# Fitting a nanobody to a Bacteroides Arm DNA-binding domain

A surface that mixes charged and greasy side chains poses a chemical problem: a binder must cover the hydrophobic groups without leaving nearby charges stripped of water and unpaired. The target here, an Arm DNA-binding domain-containing protein from Bacteroides, presented such a surface, with lysine, glutamate and methionine on a helix beside loops bearing threonines and aromatic rings. Every structure and every effect on binding below came from computation, not experiment.

Target sequence: MSKVNFVLLRLKQKKQDMITSVKLMLNKSRILNNGSYPLVFQVIHNRRKKLLYTGYRVKEEVFDELEGKIMNGVSSTFTATEVVKMNRELRKMRNRIDTRIRQLER

Starting nanobody (VHH): QVQLQESGGGLVQPGGSLRLSCAASGSTFSDPSMGWYRQTPGNQRELVATISSDGTIEYADSLKGRFTISRENAENTVYLQMNSLKPEDTAIYYCKYFGFRRGIGPSIYWGQGTQVTVSS

Co-folded model of the target and the binder:
């Protein structure tokens, strides 16, 4: 009886250790010709890191690393409306990643 | 690919008017925006006006309501009506098309530019 409870507690603990995190960030190891960086989702799963590329390429001054979003009013290239659409599309991408992770953790 | 065809530039006297047009063809995008930017030598392109598919419009503050952007009913064609033109409006005017392609981030397409010269 106690060994079975111990095994169940260990299984529950291993499931907890598989917590996944997702962060939107600039891949600063890859600067492009115009001084921009690829914008990526960093996914950490089971202590392994994977980068999922969004297709966005933005300069550092345009991206808020703390809030994980593209800033309004900073770029000469993007209008306020365009920034809203860009952040909305990034949120949709995030939701698809979160959904896939939940499916894998079941 | 999106291709942009600009027209309507030229030489005009101060106080005159011009109407620029830009027609987009090729792959359609969901919820696109189109607009106009202008550039003088040695400077960055600056916003003039944009219009989104839902009709939301943005203008550069400095234009004092002299310019009007509009969209053709069939979409993918935008116009810039420029009135009361001043010598400082002299620039190359570029059409911009902004949209999202499925599975790919934002796509920006630029026209070749059309020269507007305001001079007496």
């Amino acid at each position: 009886m106690s060994k079975v409870n111990f095994v169940l507690l260990r299984l529950k603990q291993k499931k907890q250790d598989m917590i996944t995190s997702v962060k939107l960030m600039l891949n600063k190891s890859r600067i492009l010709n115009n001084g921009s960086y690829p914008l990526v989702f960093q996914v950490i799963h089971n202590r392994r890191k994977k980068l999922l590329y969004t297709g966005y390429r933005v300069k550092e001054e345009v991206f808020d690393e703390l809030e994980g979003k593209i800033m309004n009013g900073v770029s000469s290239t993007f209008t306020a409306t365009e920034v809203v659409k860009m952040n909305r599309e990034l949120r949709k991408m995030r939701n698809r990643i979160d959904t896939r992770i939940r499916q894998l953790e079941r | 690919q999106v291709q942009l065809q600009e027209s309507g530039g030229g030489l005009v006297q101060p106080g005159g008017s011009l109407r620029l047009s830009c027609a987009a063809s090729g792959s359609t995008f969901s919820d696109p925006s189109m607009g106009w930017y202008r550039q003088t030598p040695g400077n960055q392109r600056e916003l003039v006006a944009t219009i989104s598919s839902d009709g939301t419009i943005e203008y550069a503050d400095s234009l004092k309501g002299r310019f009007t952007i509009s969209r053709e009913n069939a979409e993918n064609t935008v116009y810039l009506q420029m009135n009361s033109l001043k010598p400082e409006d002299t620039a190359i005017y570029y059409c911009k098309y902004f949209g999202f392609r499925r599975g790919i981030g934002p796509s920006i397409y630029w026209g070749q530019g059309t020269q507007v010269t305001v001079s007496s």

Numbering is sequential along each chain, not by an antibody scheme. Every swap was in the binder, and each variant was built on and compared with the incumbent, the best design so far.

## 1. D31Y/K96R

Binder Asp31, in CDR1, made a salt bridge and a backbone hydrogen bond with target Lys85. Binder Lys96, in CDR3, paired with target Glu82 and hydrogen-bonded to the Thr77 backbone. The variant ranked worse, and its placement was uncertain. Tyrosine removed a charge and arginine reshaped one, so either could have been responsible.

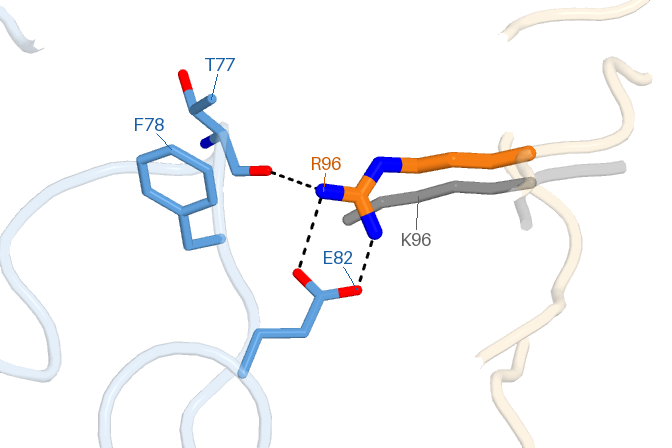
K96R near target Thr77, Phe78 and Glu82, with the old side chain gray, the new one orange and target residues blue. These views use one predicted model apiece and draw its polar contacts as dashes; the description keeps to bonds found in a majority of the models.

## 2. F100W

Phe100, in CDR3, lay against target Tyr56, Lys85, Met86 and Glu89. Predicted affinity decreased with tryptophan. No reliable pose emerged, but the larger ring may have been too bulky.

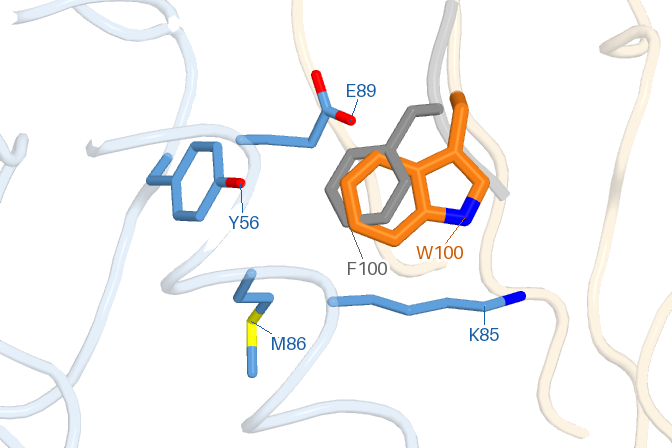
F100W beside target Tyr56, Lys85, Met86 and Glu89.

## 3. D31W/F98V

This variant replaced Asp31, the partner of target Lys85, and CDR3's Phe98, which contacted target Phe78, Glu82 and Met86. The calculation disfavored it and left the binding mode unresolved. Losing the charge, the phenyl ring or both could explain this.

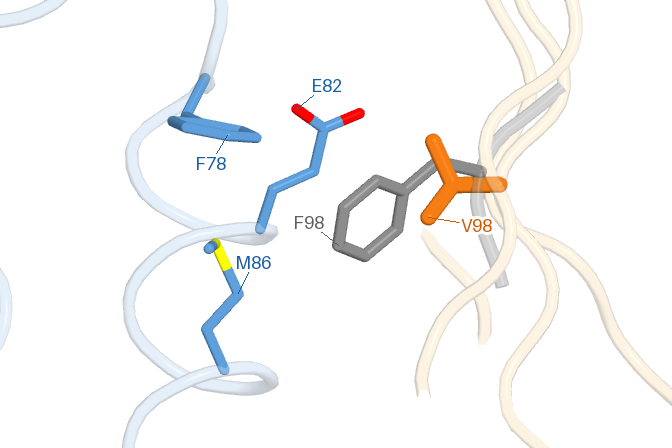
F98V, overlaid on the earlier design's pose, near target Phe78, Glu82 and Met86.

## 4. S52Y/E58Y

In CDR2, Ser52 only grazed target Lys85, while Glu58 hydrogen-bonded to target Thr79 and Thr81. Predicted binding was reduced, without a dependable structure. Tyrosine probably could not reproduce the carboxylate's bonds, though crowding at position 52 was also possible.

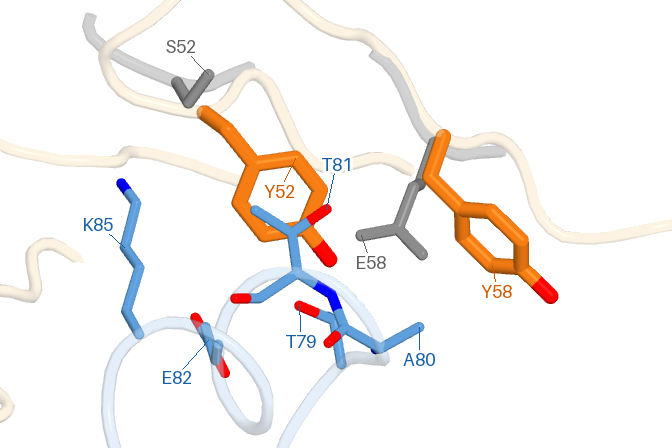
S52Y/E58Y, overlaid on the earlier design's pose, along target Thr79 to Glu82 and Lys85.

## 5. T50W/F98M

CDR2's Thr50 brushed target Thr79, and Phe98 rested on target Phe78, Glu82 and Met86. The pair of swaps was expected to reduce affinity. The model could not place this variant firmly; tryptophan may have lacked room, or flexible methionine may have substituted poorly for a flat ring.

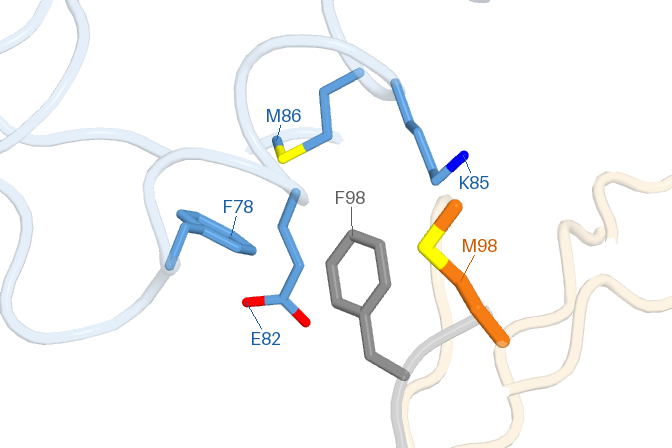
F98M among target Phe78, Glu82, Lys85 and Met86.

## 6. T50Q/F100N

Amides replaced Thr50, at the edge of target Thr79, and Phe100, whose partners included target Tyr56 and Met86. The variant ranked worse and its pose was doubtful. Asparagine would cover methionine poorly, but glutamine's share was unknown.

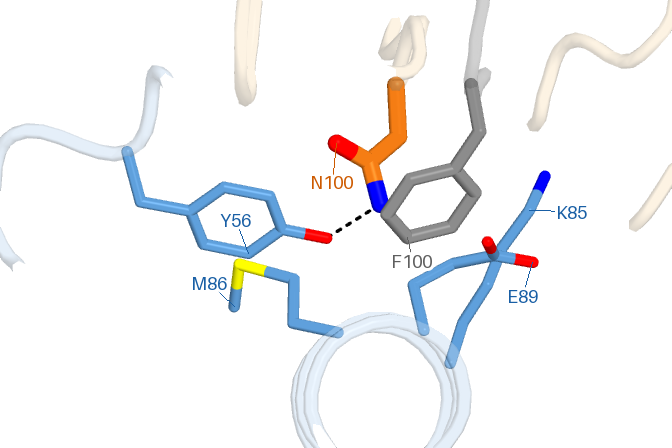
F100N facing target Tyr56, Lys85, Met86 and Glu89.

## 7. S33G/E58S

CDR1's Ser33 lightly touched target Glu82 and Lys85, while Glu58 bonded to target Thr79 and Thr81. Predicted affinity decreased, so the starting design remained the incumbent. With no trustworthy pose, the cause was open: serine may have fallen short of the threonines, or glycine may have loosened CDR1.

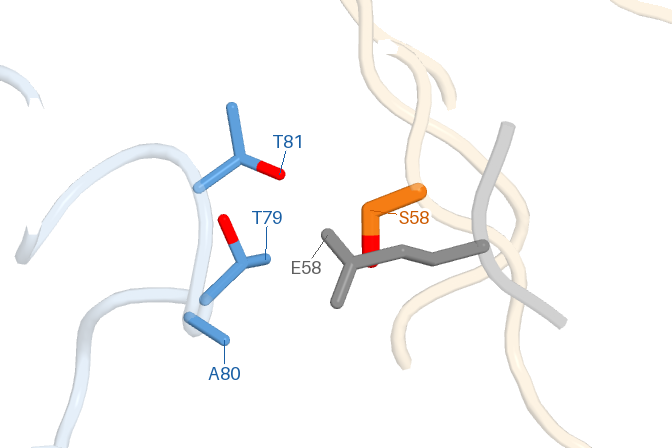
E58S near target Thr79, Ala80 and Thr81.

## 8. S52N/I104L

Both original residues made marginal contacts, Ser52 with target Lys85 and CDR3's Ile104 with target Thr54. The calculation favored this variant, which became the incumbent.

Asn52 packed against target Thr81 and hydrogen-bonded to Lys85, while Leu104 merely skimmed target Thr54 and Met93. Binder Glu58 also gained a hydrogen bond to the target's Ala80 backbone. The amide's longer reach offered a plausible explanation, but neither swap was tested alone.

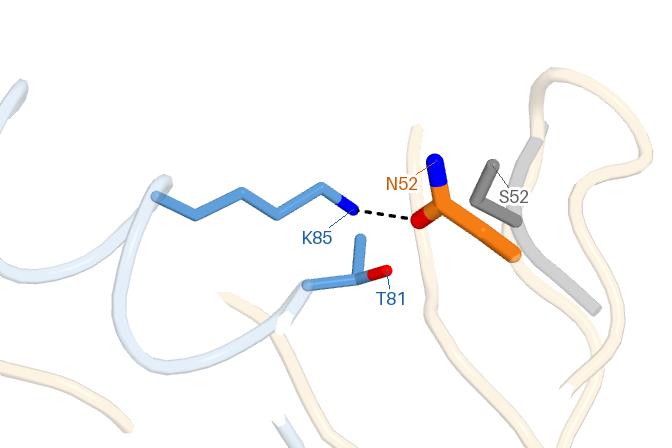
S52N beside target Thr81 and Lys85.

## 9. P106F

Pro106, in CDR3, sat against target Tyr56 and Met86. Predicted binding was essentially unchanged, and proline stayed. Phenylalanine kept those partners and added target Val58 and Phe78, so the contacts did not explain the result. Losing proline's rigidity may have offset the extra packing.

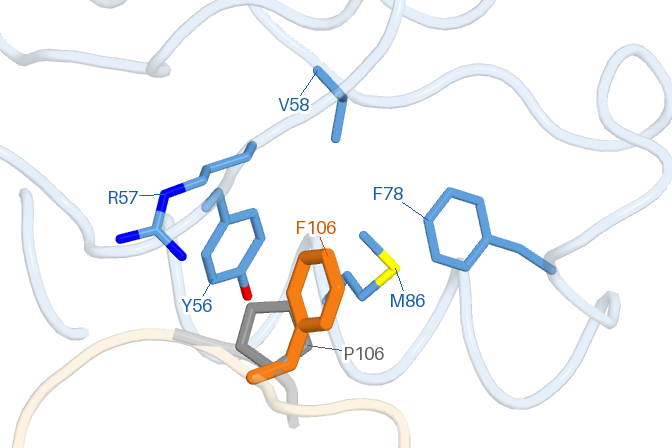
P106F among target Tyr56, Arg57, Val58, Phe78 and Met86.

## 10. F98A/G105S

Phe98 covered target Phe78, Glu82 and Met86, and CDR3's Gly105 shared a backbone-to-backbone hydrogen bond with target Thr54. Predicted affinity decreased sharply, and no convincing complex was found. Alanine could have left a cavity, while serine could have strained a backbone shape suited to glycine.

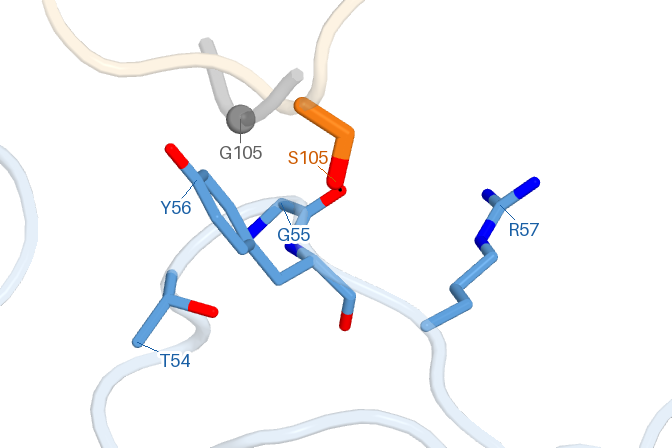
G105S alongside target Thr54, Gly55, Tyr56 and Arg57.

## 11. F100H

Histidine replaced the phenyl ring lying against target Tyr56, Lys85, Met86 and Glu89. The variant ranked worse. His100 hydrogen-bonded to Tyr56 and still touched Lys85 and Glu89, but no longer packed against Met86. The new polar bond apparently did not repay that hydrophobic loss.

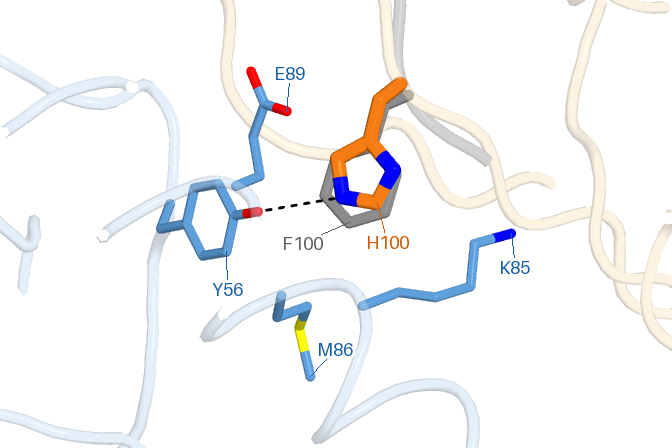
F100H with target Tyr56, Lys85, Met86 and Glu89.

## 12. I108N

Ile108, in CDR3, leaned on target Phe78. Asparagine was strongly disfavored by the calculation. Although the resulting pose was unreliable, this lone swap suggested that the target's ring needed a nonpolar neighbor.

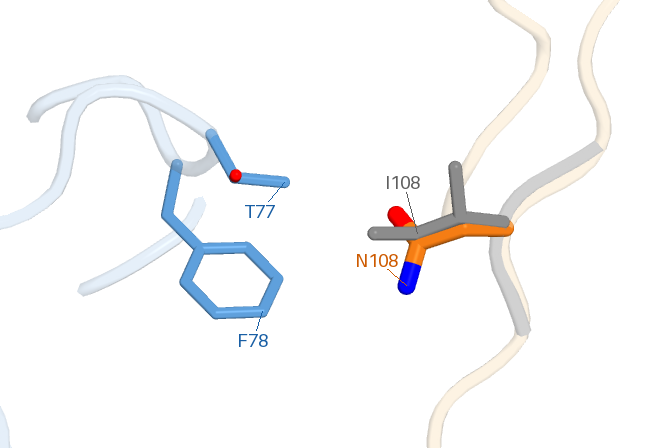
I108N, overlaid on the earlier design's pose, near target Thr77 and Phe78.

## 13. F100L

Leucine took the place of Phe100, the contact for target Tyr56, Lys85, Met86 and Glu89. Predicted binding was improved, making this the new incumbent.

Leu100 packed against Lys85 and Met86. Elsewhere, binder Pro106 reached target Phe78, and binder Arg102 came close to the like-charged target Arg96. A compact hydrophobe may have let the loop settle while keeping Met86 covered, consistent with the poorer predictions for bulkier tryptophan and for polar replacements.

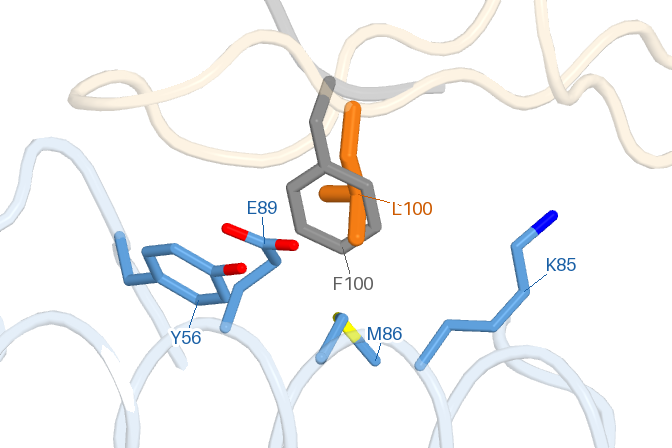
F100L beside target Tyr56, Lys85, Met86 and Glu89.

## 14. D31Y

Asp31 held target Lys85 through both its charge and its backbone. Tyrosine, now tested alone, was expected to reduce affinity. The backbone bond survived, but the salt bridge disappeared. Binder Ser33 also lost its packing with target Glu82, and framework Tyr37 its bond to the target's Thr77 backbone. Removing the acid seemed to disturb more than one ion pair.

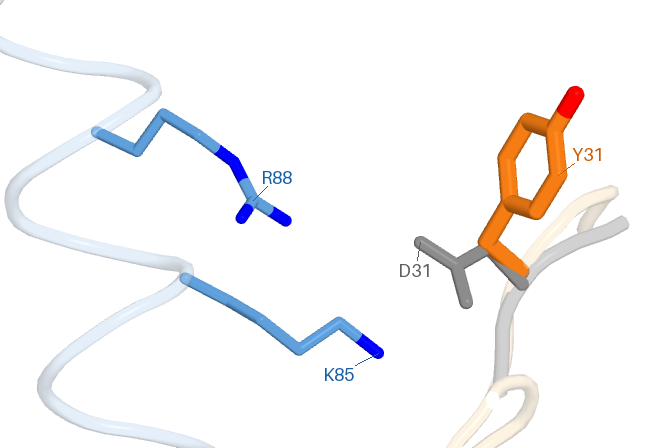
D31Y near target Lys85 and Arg88.

## 15. F98Y

This swap added a hydroxyl to the ring contacting target Phe78, Glu82 and Met86. The variant ranked far worse and could not be positioned with confidence. The site probably had little room or no partner for that group. Together with the paired variants containing valine, methionine or alanine, this suggested a close fit to phenylalanine.

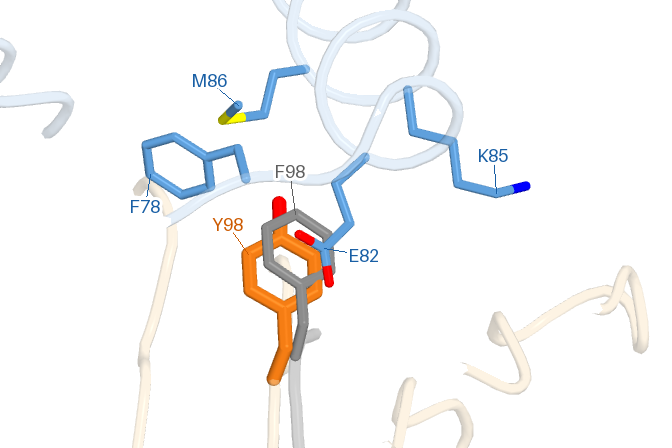
F98Y among target Phe78, Glu82, Lys85 and Met86.

## 16. R102W

Arg102, in CDR3, pressed against target Arg96, bringing positive charges together. Predicted affinity increased with tryptophan, and the swap was carried forward.

Trp102 spread across target Met1, Glu89, Lys92, Met93 and Arg96. It likely both relieved the repulsion and supplied a broad ring for the methionines and the aliphatic stems of the charged residues.

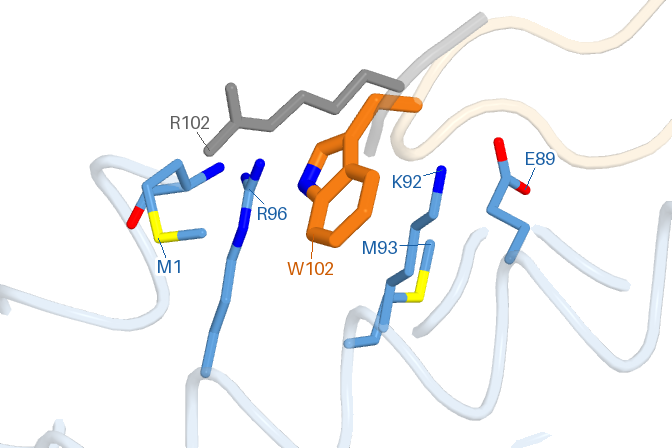
R102W against target Met1, Glu89, Lys92, Met93 and Arg96.

## 17. S33T/N52S

Ser33 now touched and hydrogen-bonded to target Glu82, while Asn52 contacted target Thr81 and bonded to Lys85. Predicted binding was about the same, so the incumbent was retained.

Thr33 still packed against Glu82 but bonded to Lys85 instead. Ser52 kept only faint contact with Thr81 and Lys85, and binder Thr50 lost its packing with target Thr79. Threonine may have compensated by taking over asparagine's bond to the lysine.

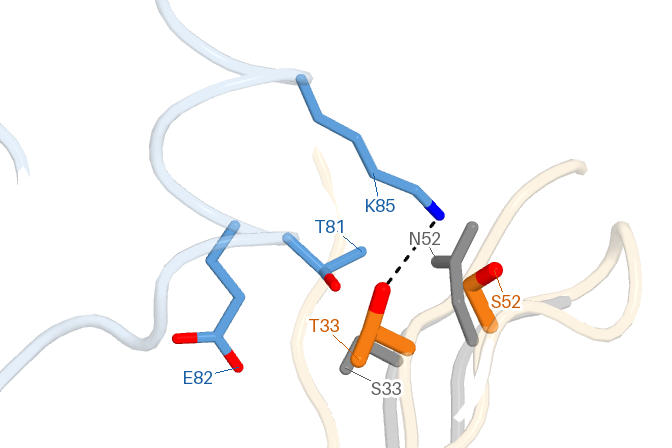
S33T/N52S near target Thr81, Glu82 and Lys85.

## 18. G103D

Gly103, in CDR3, made glancing contact with target Thr54, Gly55 and Met93. Aspartate was expected to reduce affinity greatly and was not kept. No credible pose showed why, but it may have forced a charge into a tight space or hindered the loop's turn.

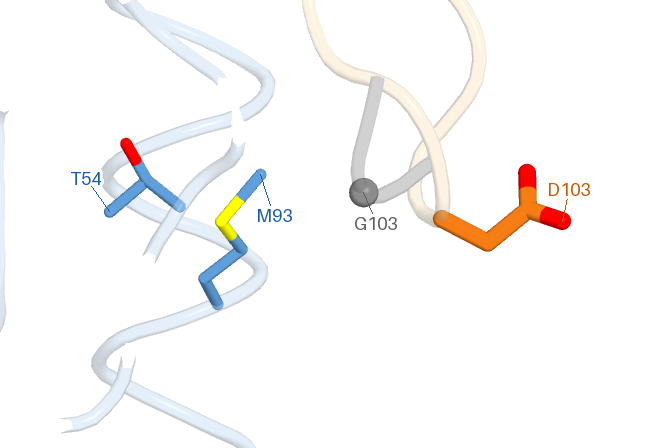
G103D near target Thr54 and Met93.

## What this target wants from a binder

The best design was variant 16, which carried S52N/F100L/R102W/I104L and ranked far better than the start, with a confidently predicted interface.

Final nanobody: QVQLQESGGGLVQPGGSLRLSCAASGSTFSDPSMGWYRQTPGNQRELVATINSDGTIEYADSLKGRFTISRENAENTVYLQMNSLKPEDTAIYYCKYFGLRWGLGPSIYWGQGTQVTVSS

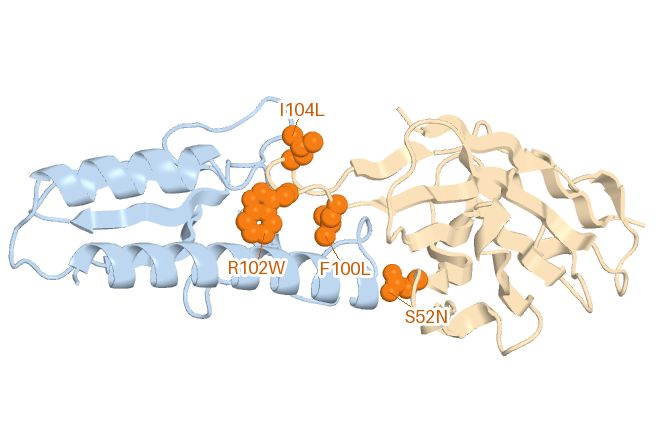
The final complex, with the target pale blue, the binder pale orange and side chains that differ from the start as orange spheres.

The predictions favored a hydrophobic CDR3 with side chains matched in size to each site: phenylalanine at 98 against target Phe78 and Met86, leucine at 100 over Lys85 and Met86, tryptophan at 102 across the Met93 and Arg96 patch, and isoleucine at 108 beside Phe78. Position 106 accepted proline or phenylalanine.

Around this core, they favored polar partners. Aspartate at 31 was preferred near target Lys85, although only its backbone bond appeared in the final model. Lys96 paired with target Glu82, and Glu58 bonded along target Thr79 to Thr81; both were changed only in double swaps, so support for them was weaker. Small polar residues at 33 and 52 appeared able to share the task of bonding to Lys85.

The calculation argued against polar groups at 98, 100 or 108, extra bulk at 100, a positive charge facing target Arg96, and aspartate in place of Gly103. Less certainly, it favored keeping Gly105 as well.